Mutating a nanobody against a halobacterial CBS-domain protein

The site on this CBS-domain-containing membrane protein from Halobacteria mixes nonpolar side chains with acidic groups and an arginine, spread over helices and a loop. A binder has to cover the nonpolar surface without stripping water from charges or backbone groups that it cannot pair. All structures and outcomes here are computed predictions, and none comes from an experiment.

Target sequence: MTVSDLMRKNVVTATPDTAASELAQQMRDENVGSVVVEADNRPAGIVTDRDLAVGPFAESADPETVTAEDVMTSDLTTVTTDTGVMELCDELCEASVRRMPVVDGDGTLAGIVTLDDLHVLFAREQQNLTDVIEAESPPY

Starting nanobody (VHH): QVQLQESGGGLVQAGGSLRLSCAASGSILGVIFWTWYRQAPGKQREWVATMLGPSLLYYASSVEGRFTLSRDNAKNTVYLQMNSLKPEDTAVYYCNLETLIGSYWGQGTQVTVSS

In silico complex, binder last:
Amino acid sequence: MTVSDLMRKNVVTATPDTAASELAQQMRDENVGSVVVEADNRPAGIVTDRDLAVGPFAESADPETVTAEDVMTSDLTTVTTDTGVMELCDELCEASVRRMPVVDGDGTLAGIVTLDDLHVLFAREQQNLTDVIEAESPPY
Amino acid sequence: QVQLQESGGGLVQAGGSLRLSCAASGSILGVIFWTWYRQAPGKQREWVATMLGPSLLYYASSVEGRFTLSRDNAKNTVYLQMNSLKPEDTAVYYCNLETLIGSYWGQGTQVTVSS
Repeated sequence: MTVSDLMRKNVVTATPDTAASELAQQMRDENVGSVVVEADNRPAGIVTDRDLAVGPFAESADPETVTAEDVMTSDLTTVTTDTGVMELCDELCEASVRRMPVVDGDGTLAGIVTLDDLHVLFAREQQNLTDVIEAESPPY
Repeated sequence: QVQLQESGGGLVQAGGSLRLSCAASGSILGVIFWTWYRQAPGKQREWVATMLGPSLLYYASSVEGRFTLSRDNAKNTVYLQMNSLKPEDTAVYYCNLETLIGSYWGQGTQVTVSS
């Protein structure tokens, strides 16, 4: 099982020049906690609802003119579509993040994967194993 | 549903002071930006000041040192203390509240600074 089996392919994206107020509107309209900033079909950064609350930086804090590029996390950690699920867990832990953009072999944005998606996966697999145990266990 | 009400505008002589209030009714959760704008007749709306999240304060260069933002969390109200007012501060002042749930605007309050 690889990241490509788990990832969400329909990623909410914005351009580097998207205003902070527009990002907040996108998060509301799409019911997401983050937006991937994309340039030239590549992930350039990510903006979370927390990033919007913590900070535009030095020059201006006008929500209509502060941009995604101004507020995004530019030290972006990504995984590839071929990354194994166990390696993904390690990458999320090392980066201390709840989500990662997924890129293909060319570095093109292919999807997004979240800690919640992993939790759902593991809960489902744990239930499958439990069903086997119950079927093989007494009272037979 | 959130509604904003600005108050505290009026006529003041140059060098005077006013305090604007922006009171939010209803439940406000997930506040991102609490922002003051102003618009003089025939001009584009101008950014004045932003309270970002719980406590970060930013001001336009034209008002820095003269205007001070503050918040009363118990009243869900943001204040804009305007000191050393100038005729060029004359405008309708608008409050905007951006949250994870919605974007809300007040009706505006007129500030007029006479020379």

Numbering is sequential along each chain and follows no antibody scheme. Each mutant is made from, and compared with, the best design so far, called the incumbent.

The mutant p.Phe33Gly ranks worse than the starting design. In CDR1, Phe33 rests against target Ala20 and Pro63. Glycine removes the whole side chain, and the mutant cannot be placed reliably on the target, probably because nonpolar packing is lost.

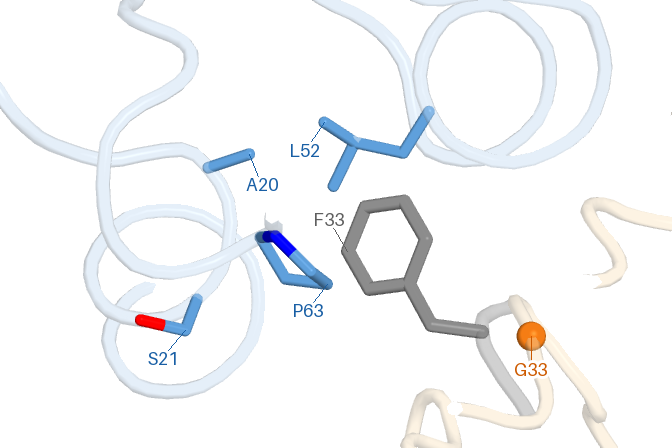
p.Phe33Gly laid onto the earlier pose, with the old side chain gray, the new residue orange and target Ala20, Ser21, Leu52 and Pro63 blue. Dashes in these pictures mark polar contacts in a single prediction; the description keeps to bonds found in a majority of the models.

At the same position, p.Phe33Asn is predicted to be deleterious. A small polar amide replaces the ring that covers target Ala20 and Pro63, and again no dependable pose emerges. This patch appears to need a sizeable hydrophobic partner.

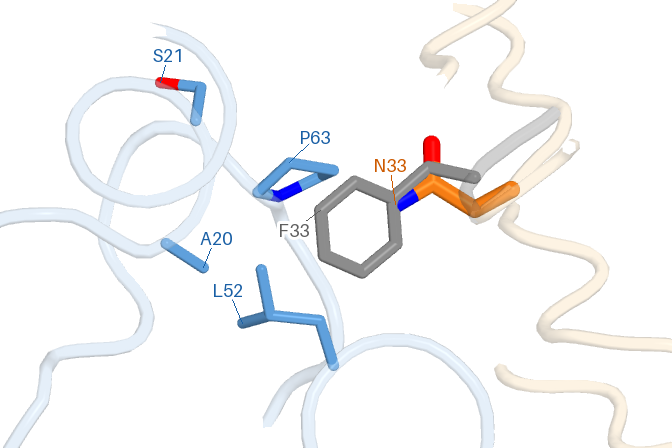
p.Phe33Asn laid onto the earlier pose, with target Ala20, Ser21, Leu52 and Pro63.

With p.Thr35Asn, predicted affinity decreases. Thr35 in CDR1 only grazes target Pro63, yet the mutant's placement becomes uncertain. So slight a contact explains little, though β-branched threonine may suit the local strand better than asparagine.

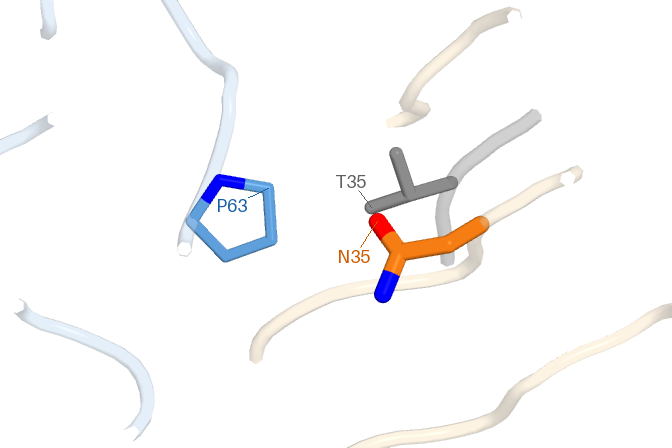
p.Thr35Asn beside target Pro63.

The double mutant p.Val31Ile/p.Ser103Asp ranks worse. Val31 in CDR1 brushes target Ala53, and Ser103 in CDR3 brushes target Arg28. An aspartate could in principle pair with that arginine, but there is no trustworthy pose to show it, and the two mutations cannot be judged separately.

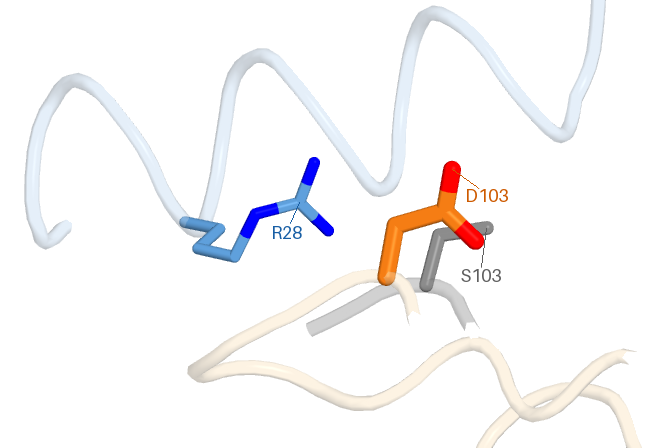
p.Ser103Asp beside target Arg28.

The mutation p.Pro54His is expected to enhance affinity. Neither residue at this CDR2 position keeps a steady contact with the target, but binder Tyr58 gains a hydrogen bond to the backbone of target Phe57. Removing proline's constraint may let CDR2 settle more favorably. This mutant becomes the incumbent.

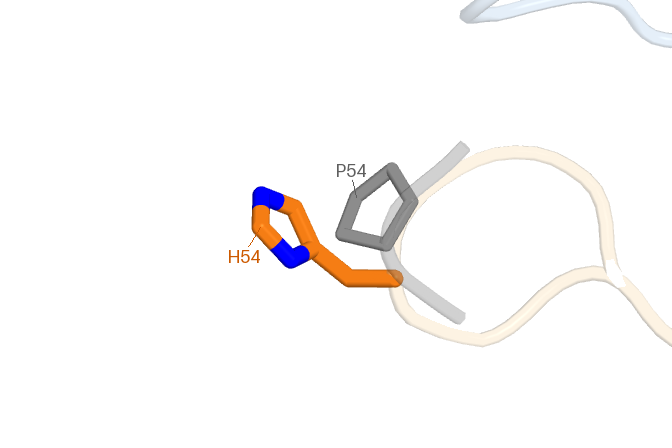
p.Pro54His, with no target residue close enough to draw.

Predicted affinity decreases sharply with p.Glu98Tyr. Glu98 in CDR3 lies against target Ala24 and forms a salt bridge with target Arg28. Tyrosine removes the charge and adds bulk, either of which could explain why no convincing complex is found.

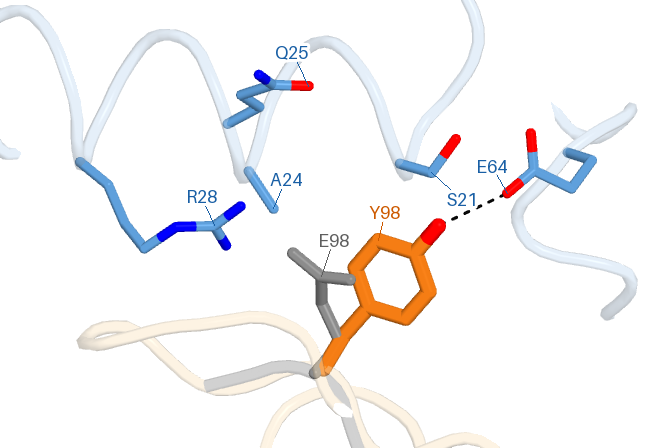
p.Glu98Tyr among target Ser21, Ala24, Gln25, Arg28 and Glu64.

In CDR2, p.Gly53Phe ranks far worse. Gly53 makes a backbone-to-backbone hydrogen bond with target Ala53, whereas the mutant has no well-defined pose. Such a bond brings the chains close together, probably leaving too little room for a phenyl ring.

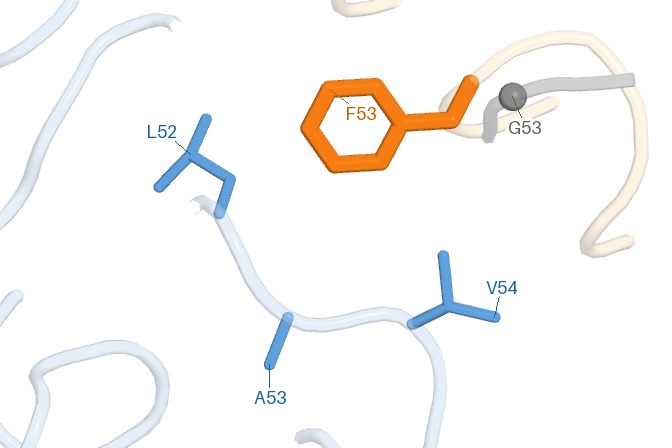
p.Gly53Phe with target Leu52, Ala53 and Val54.

In CDR3, p.Gly102Pro is predicted to be strongly deleterious. Gly102 has only a glancing contact with target Arg28, so lost packing hardly explains the mutant's uncertain placement. Proline restricts the backbone and removes its amide hydrogen, which may distort the loop.

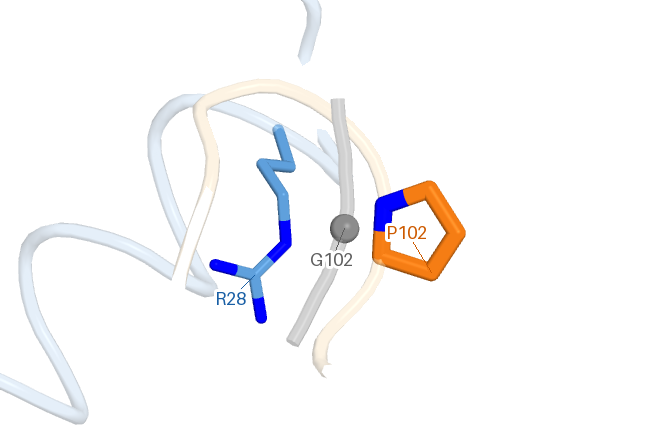
p.Gly102Pro near target Arg28.

The pair p.Phe33Tyr/p.Leu100Ile is expected to reduce affinity greatly. In the incumbent, Phe33 sits among target Ala20, Leu52, Phe57 and Pro63, while Leu100 in CDR3 leans on target Asp49. The mutant yields no reliable arrangement. A hydroxyl in a nonpolar pocket could be costly, as could altered branching in CDR3, but neither effect is isolated.

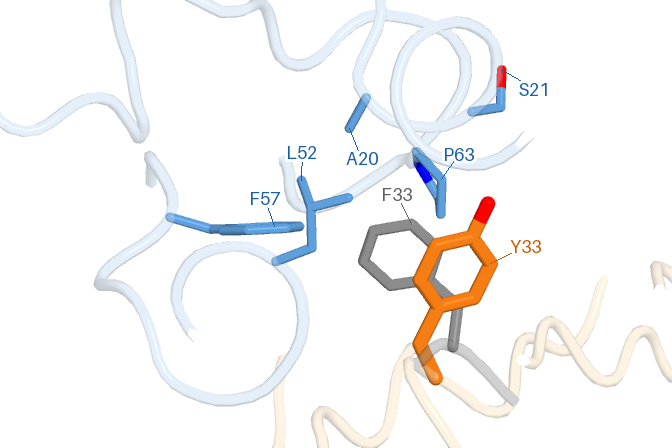
p.Phe33Tyr among target Ala20, Ser21, Leu52, Phe57 and Pro63.

The mutation p.Gly102Asp is predicted to be neutral and is not carried forward. Like glycine, aspartate only skims target Arg28, and no salt bridge appears. The position can therefore accept a side chain, which supports a backbone explanation for the proline result.

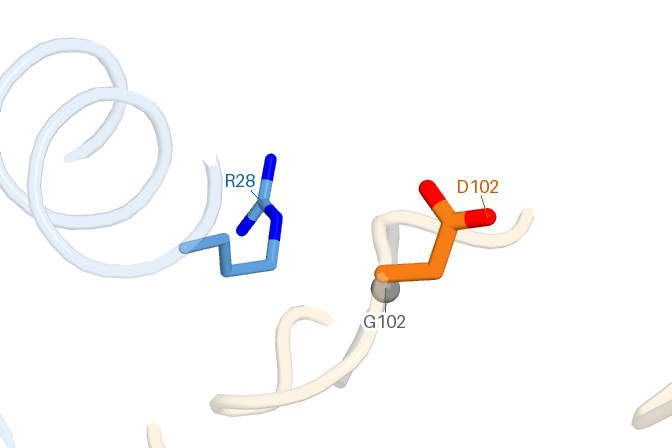
p.Gly102Asp near target Arg28.

With p.Tyr58Glu/p.Ile101Leu, the design ranks far worse. Tyr58 in CDR2 hydrogen-bonds to the backbone of target Phe57 and lies against target Phe57 and Ala61, while Ile101 in CDR3 scarcely reaches target Arg28. The mutant's binding mode is unresolved. Trading a ring for a carboxylate beside an acidic loop is a plausible cause, though the second mutation may contribute.

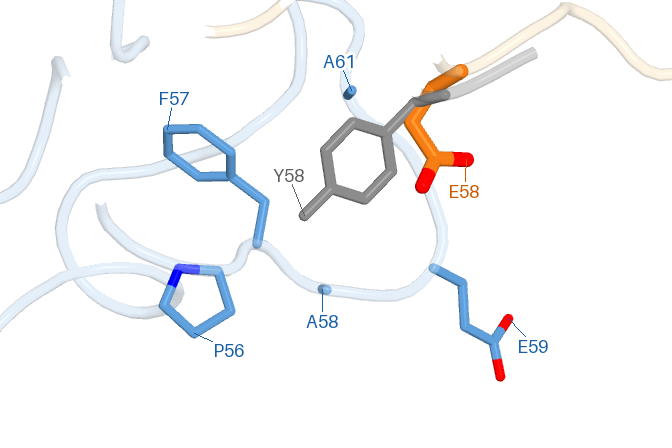
p.Tyr58Glu with target Pro56, Phe57, Ala58, Glu59 and Ala61.

With p.Ile32Leu/p.Ile101Arg, predicted affinity increases greatly. In CDR1, Ile32 contacts target Leu52, whereas its leucine replacement also reaches target Ala24 and Ala53. Elsewhere, binder Thr35 now packs against target Pro63, and binder Leu56 against target Pro56. Arg101, like the isoleucine before it, only grazes target Arg28. The contacts suggest that leucine's shape fits the helical surface better, but the gain belongs to the pair, and both mutations enter the incumbent.

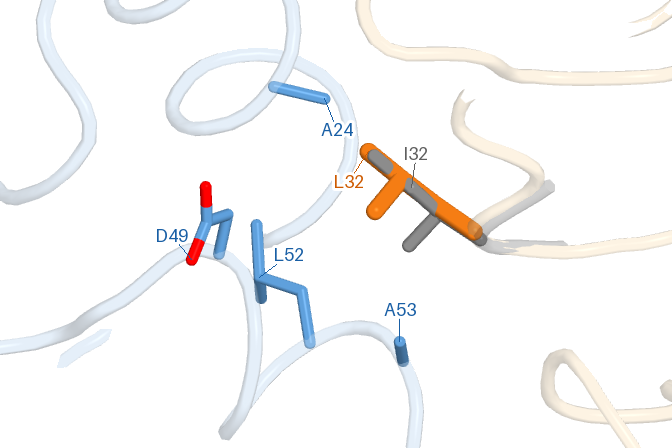
p.Ile32Leu with target Ala24, Asp49, Leu52 and Ala53.

The mutant p.Leu32Phe ranks far worse. Phenylalanine keeps leucine's contacts with target Ala24, Leu52 and Ala53 and adds target Asp49. However, binder Thr35 loses its packing against target Pro63, as does binder Leu100 against target Asp49. The larger ring seems to gain local contact at the expense of the surrounding fit.

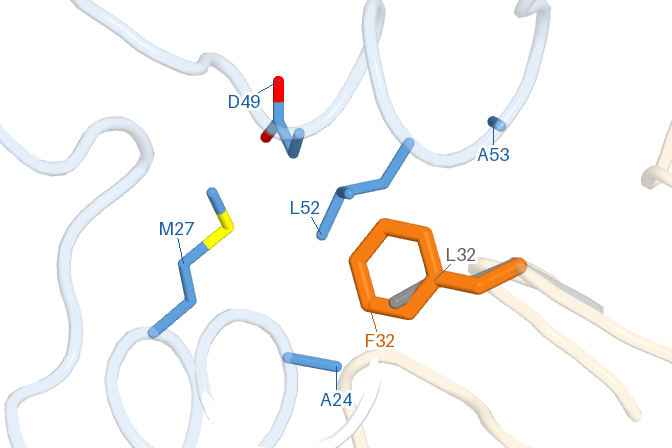
p.Leu32Phe with target Ala24, Met27, Asp49, Leu52 and Ala53.

In CDR2, p.Ser55Gly is predicted to be beneficial. Neither serine nor glycine engages the target consistently. The neighboring His54, however, gains a backbone-to-backbone hydrogen bond with target Ala53 and packing against target Val54, and binder Leu32 now reaches target Asp49. Glycine may permit a turn that brings the loop closer. The incumbent takes this mutation.

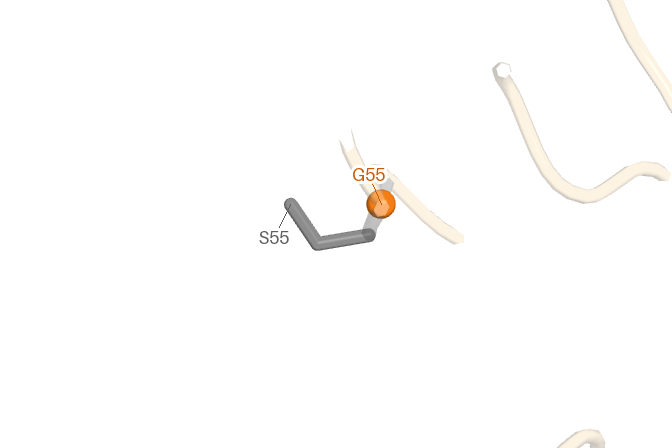
p.Ser55Gly, with no target residue near enough to show.

The combination p.Thr50Tyr/p.His54Met is expected to reduce affinity severely. In CDR2, Thr50 hydrogen-bonds to the backbone of target Ala61, and His54 lies against target Ala53 and Val54, bonding to the former through its backbone. No credible pose remains. Tyrosine may be too long to replace threonine's hydroxyl, but its effect cannot be separated from methionine's.

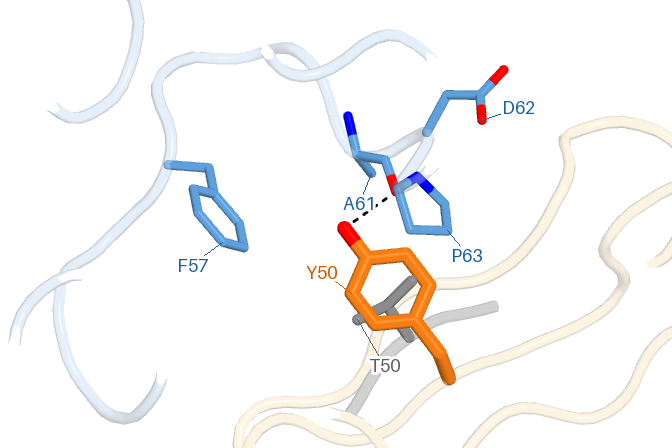
p.Thr50Tyr with target Phe57, Ala61, Asp62 and Pro63.

For p.Tyr58Val, predicted affinity decreases steeply. Valine cannot reproduce tyrosine's hydrogen bond to the backbone of target Phe57 and offers less surface to target Phe57 and Ala61, and the mutant is not placed with confidence. Since valine is uncharged, the earlier glutamate result need not reflect repulsion alone. Tyrosine's reach, ring and hydroxyl probably matter in both.

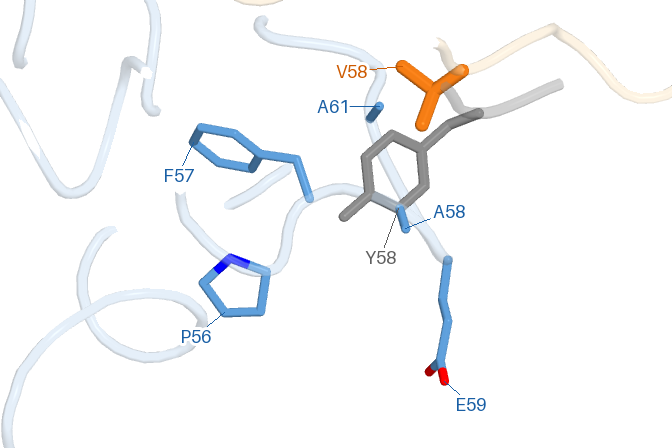
p.Tyr58Val with target Pro56, Phe57, Ala58, Glu59 and Ala61.

The mutant p.Leu100Arg ranks far worse. Arginine keeps leucine's packing against target Asp49, adds a salt bridge to it and hydrogen-bonds to the backbone of target Val32. Binder Leu52 also gains contact with target Ala53 and Val54. Meanwhile, packing is lost between binder Tyr37 and target Asp62, and between binder Leu56 and target Pro56. These losses, with the cost of desolvating a charge, may outweigh the new bonds.

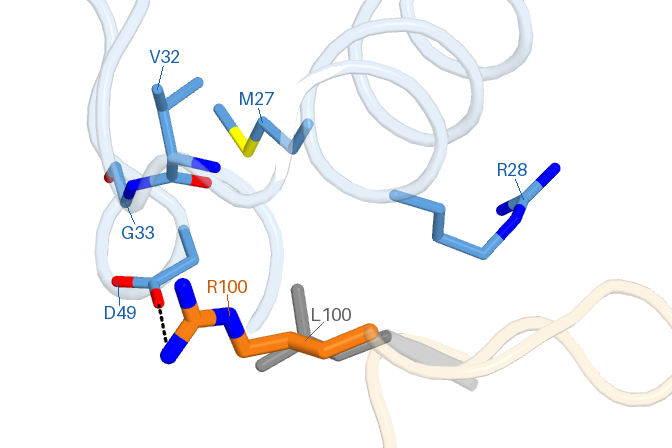
p.Leu100Arg with target Met27, Arg28, Val32, Gly33 and Asp49.

The best design overall is p.Ile32Leu/p.Pro54His/p.Ser55Gly/p.Ile101Arg. It ranks far better than the start, and its interface is predicted with confidence.

Final sequence: QVQLQESGGGLVQAGGSLRLSCAASGSILGVLFWTWYRQAPGKQREWVATMLGHGLLYYASSVEGRFTLSRDNAKNTVYLQMNSLKPEDTAVYYCNLETLRGSYWGQGTQVTVSS

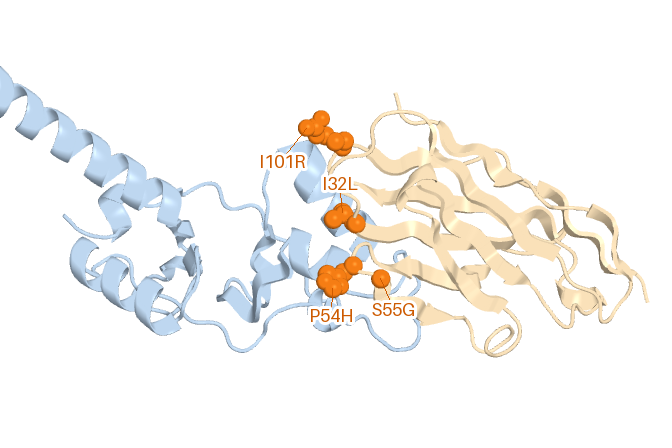
The final complex, with the target pale blue, the binder pale orange and side chains that differ from the start as orange spheres.

Against this target, the predictions favor a closely fitted hydrophobic CDR1, with Leu32 on target Ala24, Asp49 and Leu52, Phe33 among target Leu52, Phe57 and Pro63, and Thr35 on that same proline. In CDR2 they favor hydrogen bonds to the target's backbone, from binder Thr50 to Ala61, from binder Tyr58 to Phe57, and from the main chain of binder Gly53 and His54 to Ala53. Gly55 appears to help indirectly.

At the charged edges, the favored design pairs Glu98 with target Arg28 and rests Leu100 on target Asp49. In the framework, Tyr37 hydrogen-bonds to target Asp62, Arg45 pairs with target Glu64, and Trp47 covers target Ser60 to Asp62, although no mutant tests these residues.

The predictions disfavor small or polar replacements for binder Phe33 and Tyr58, asparagine at 35, phenylalanine at 32 or 53, tyrosine at 98, arginine at 100 and proline at 102. They suggest that a new contact, even a salt bridge, is worth having only when the rest of the interface stays seated.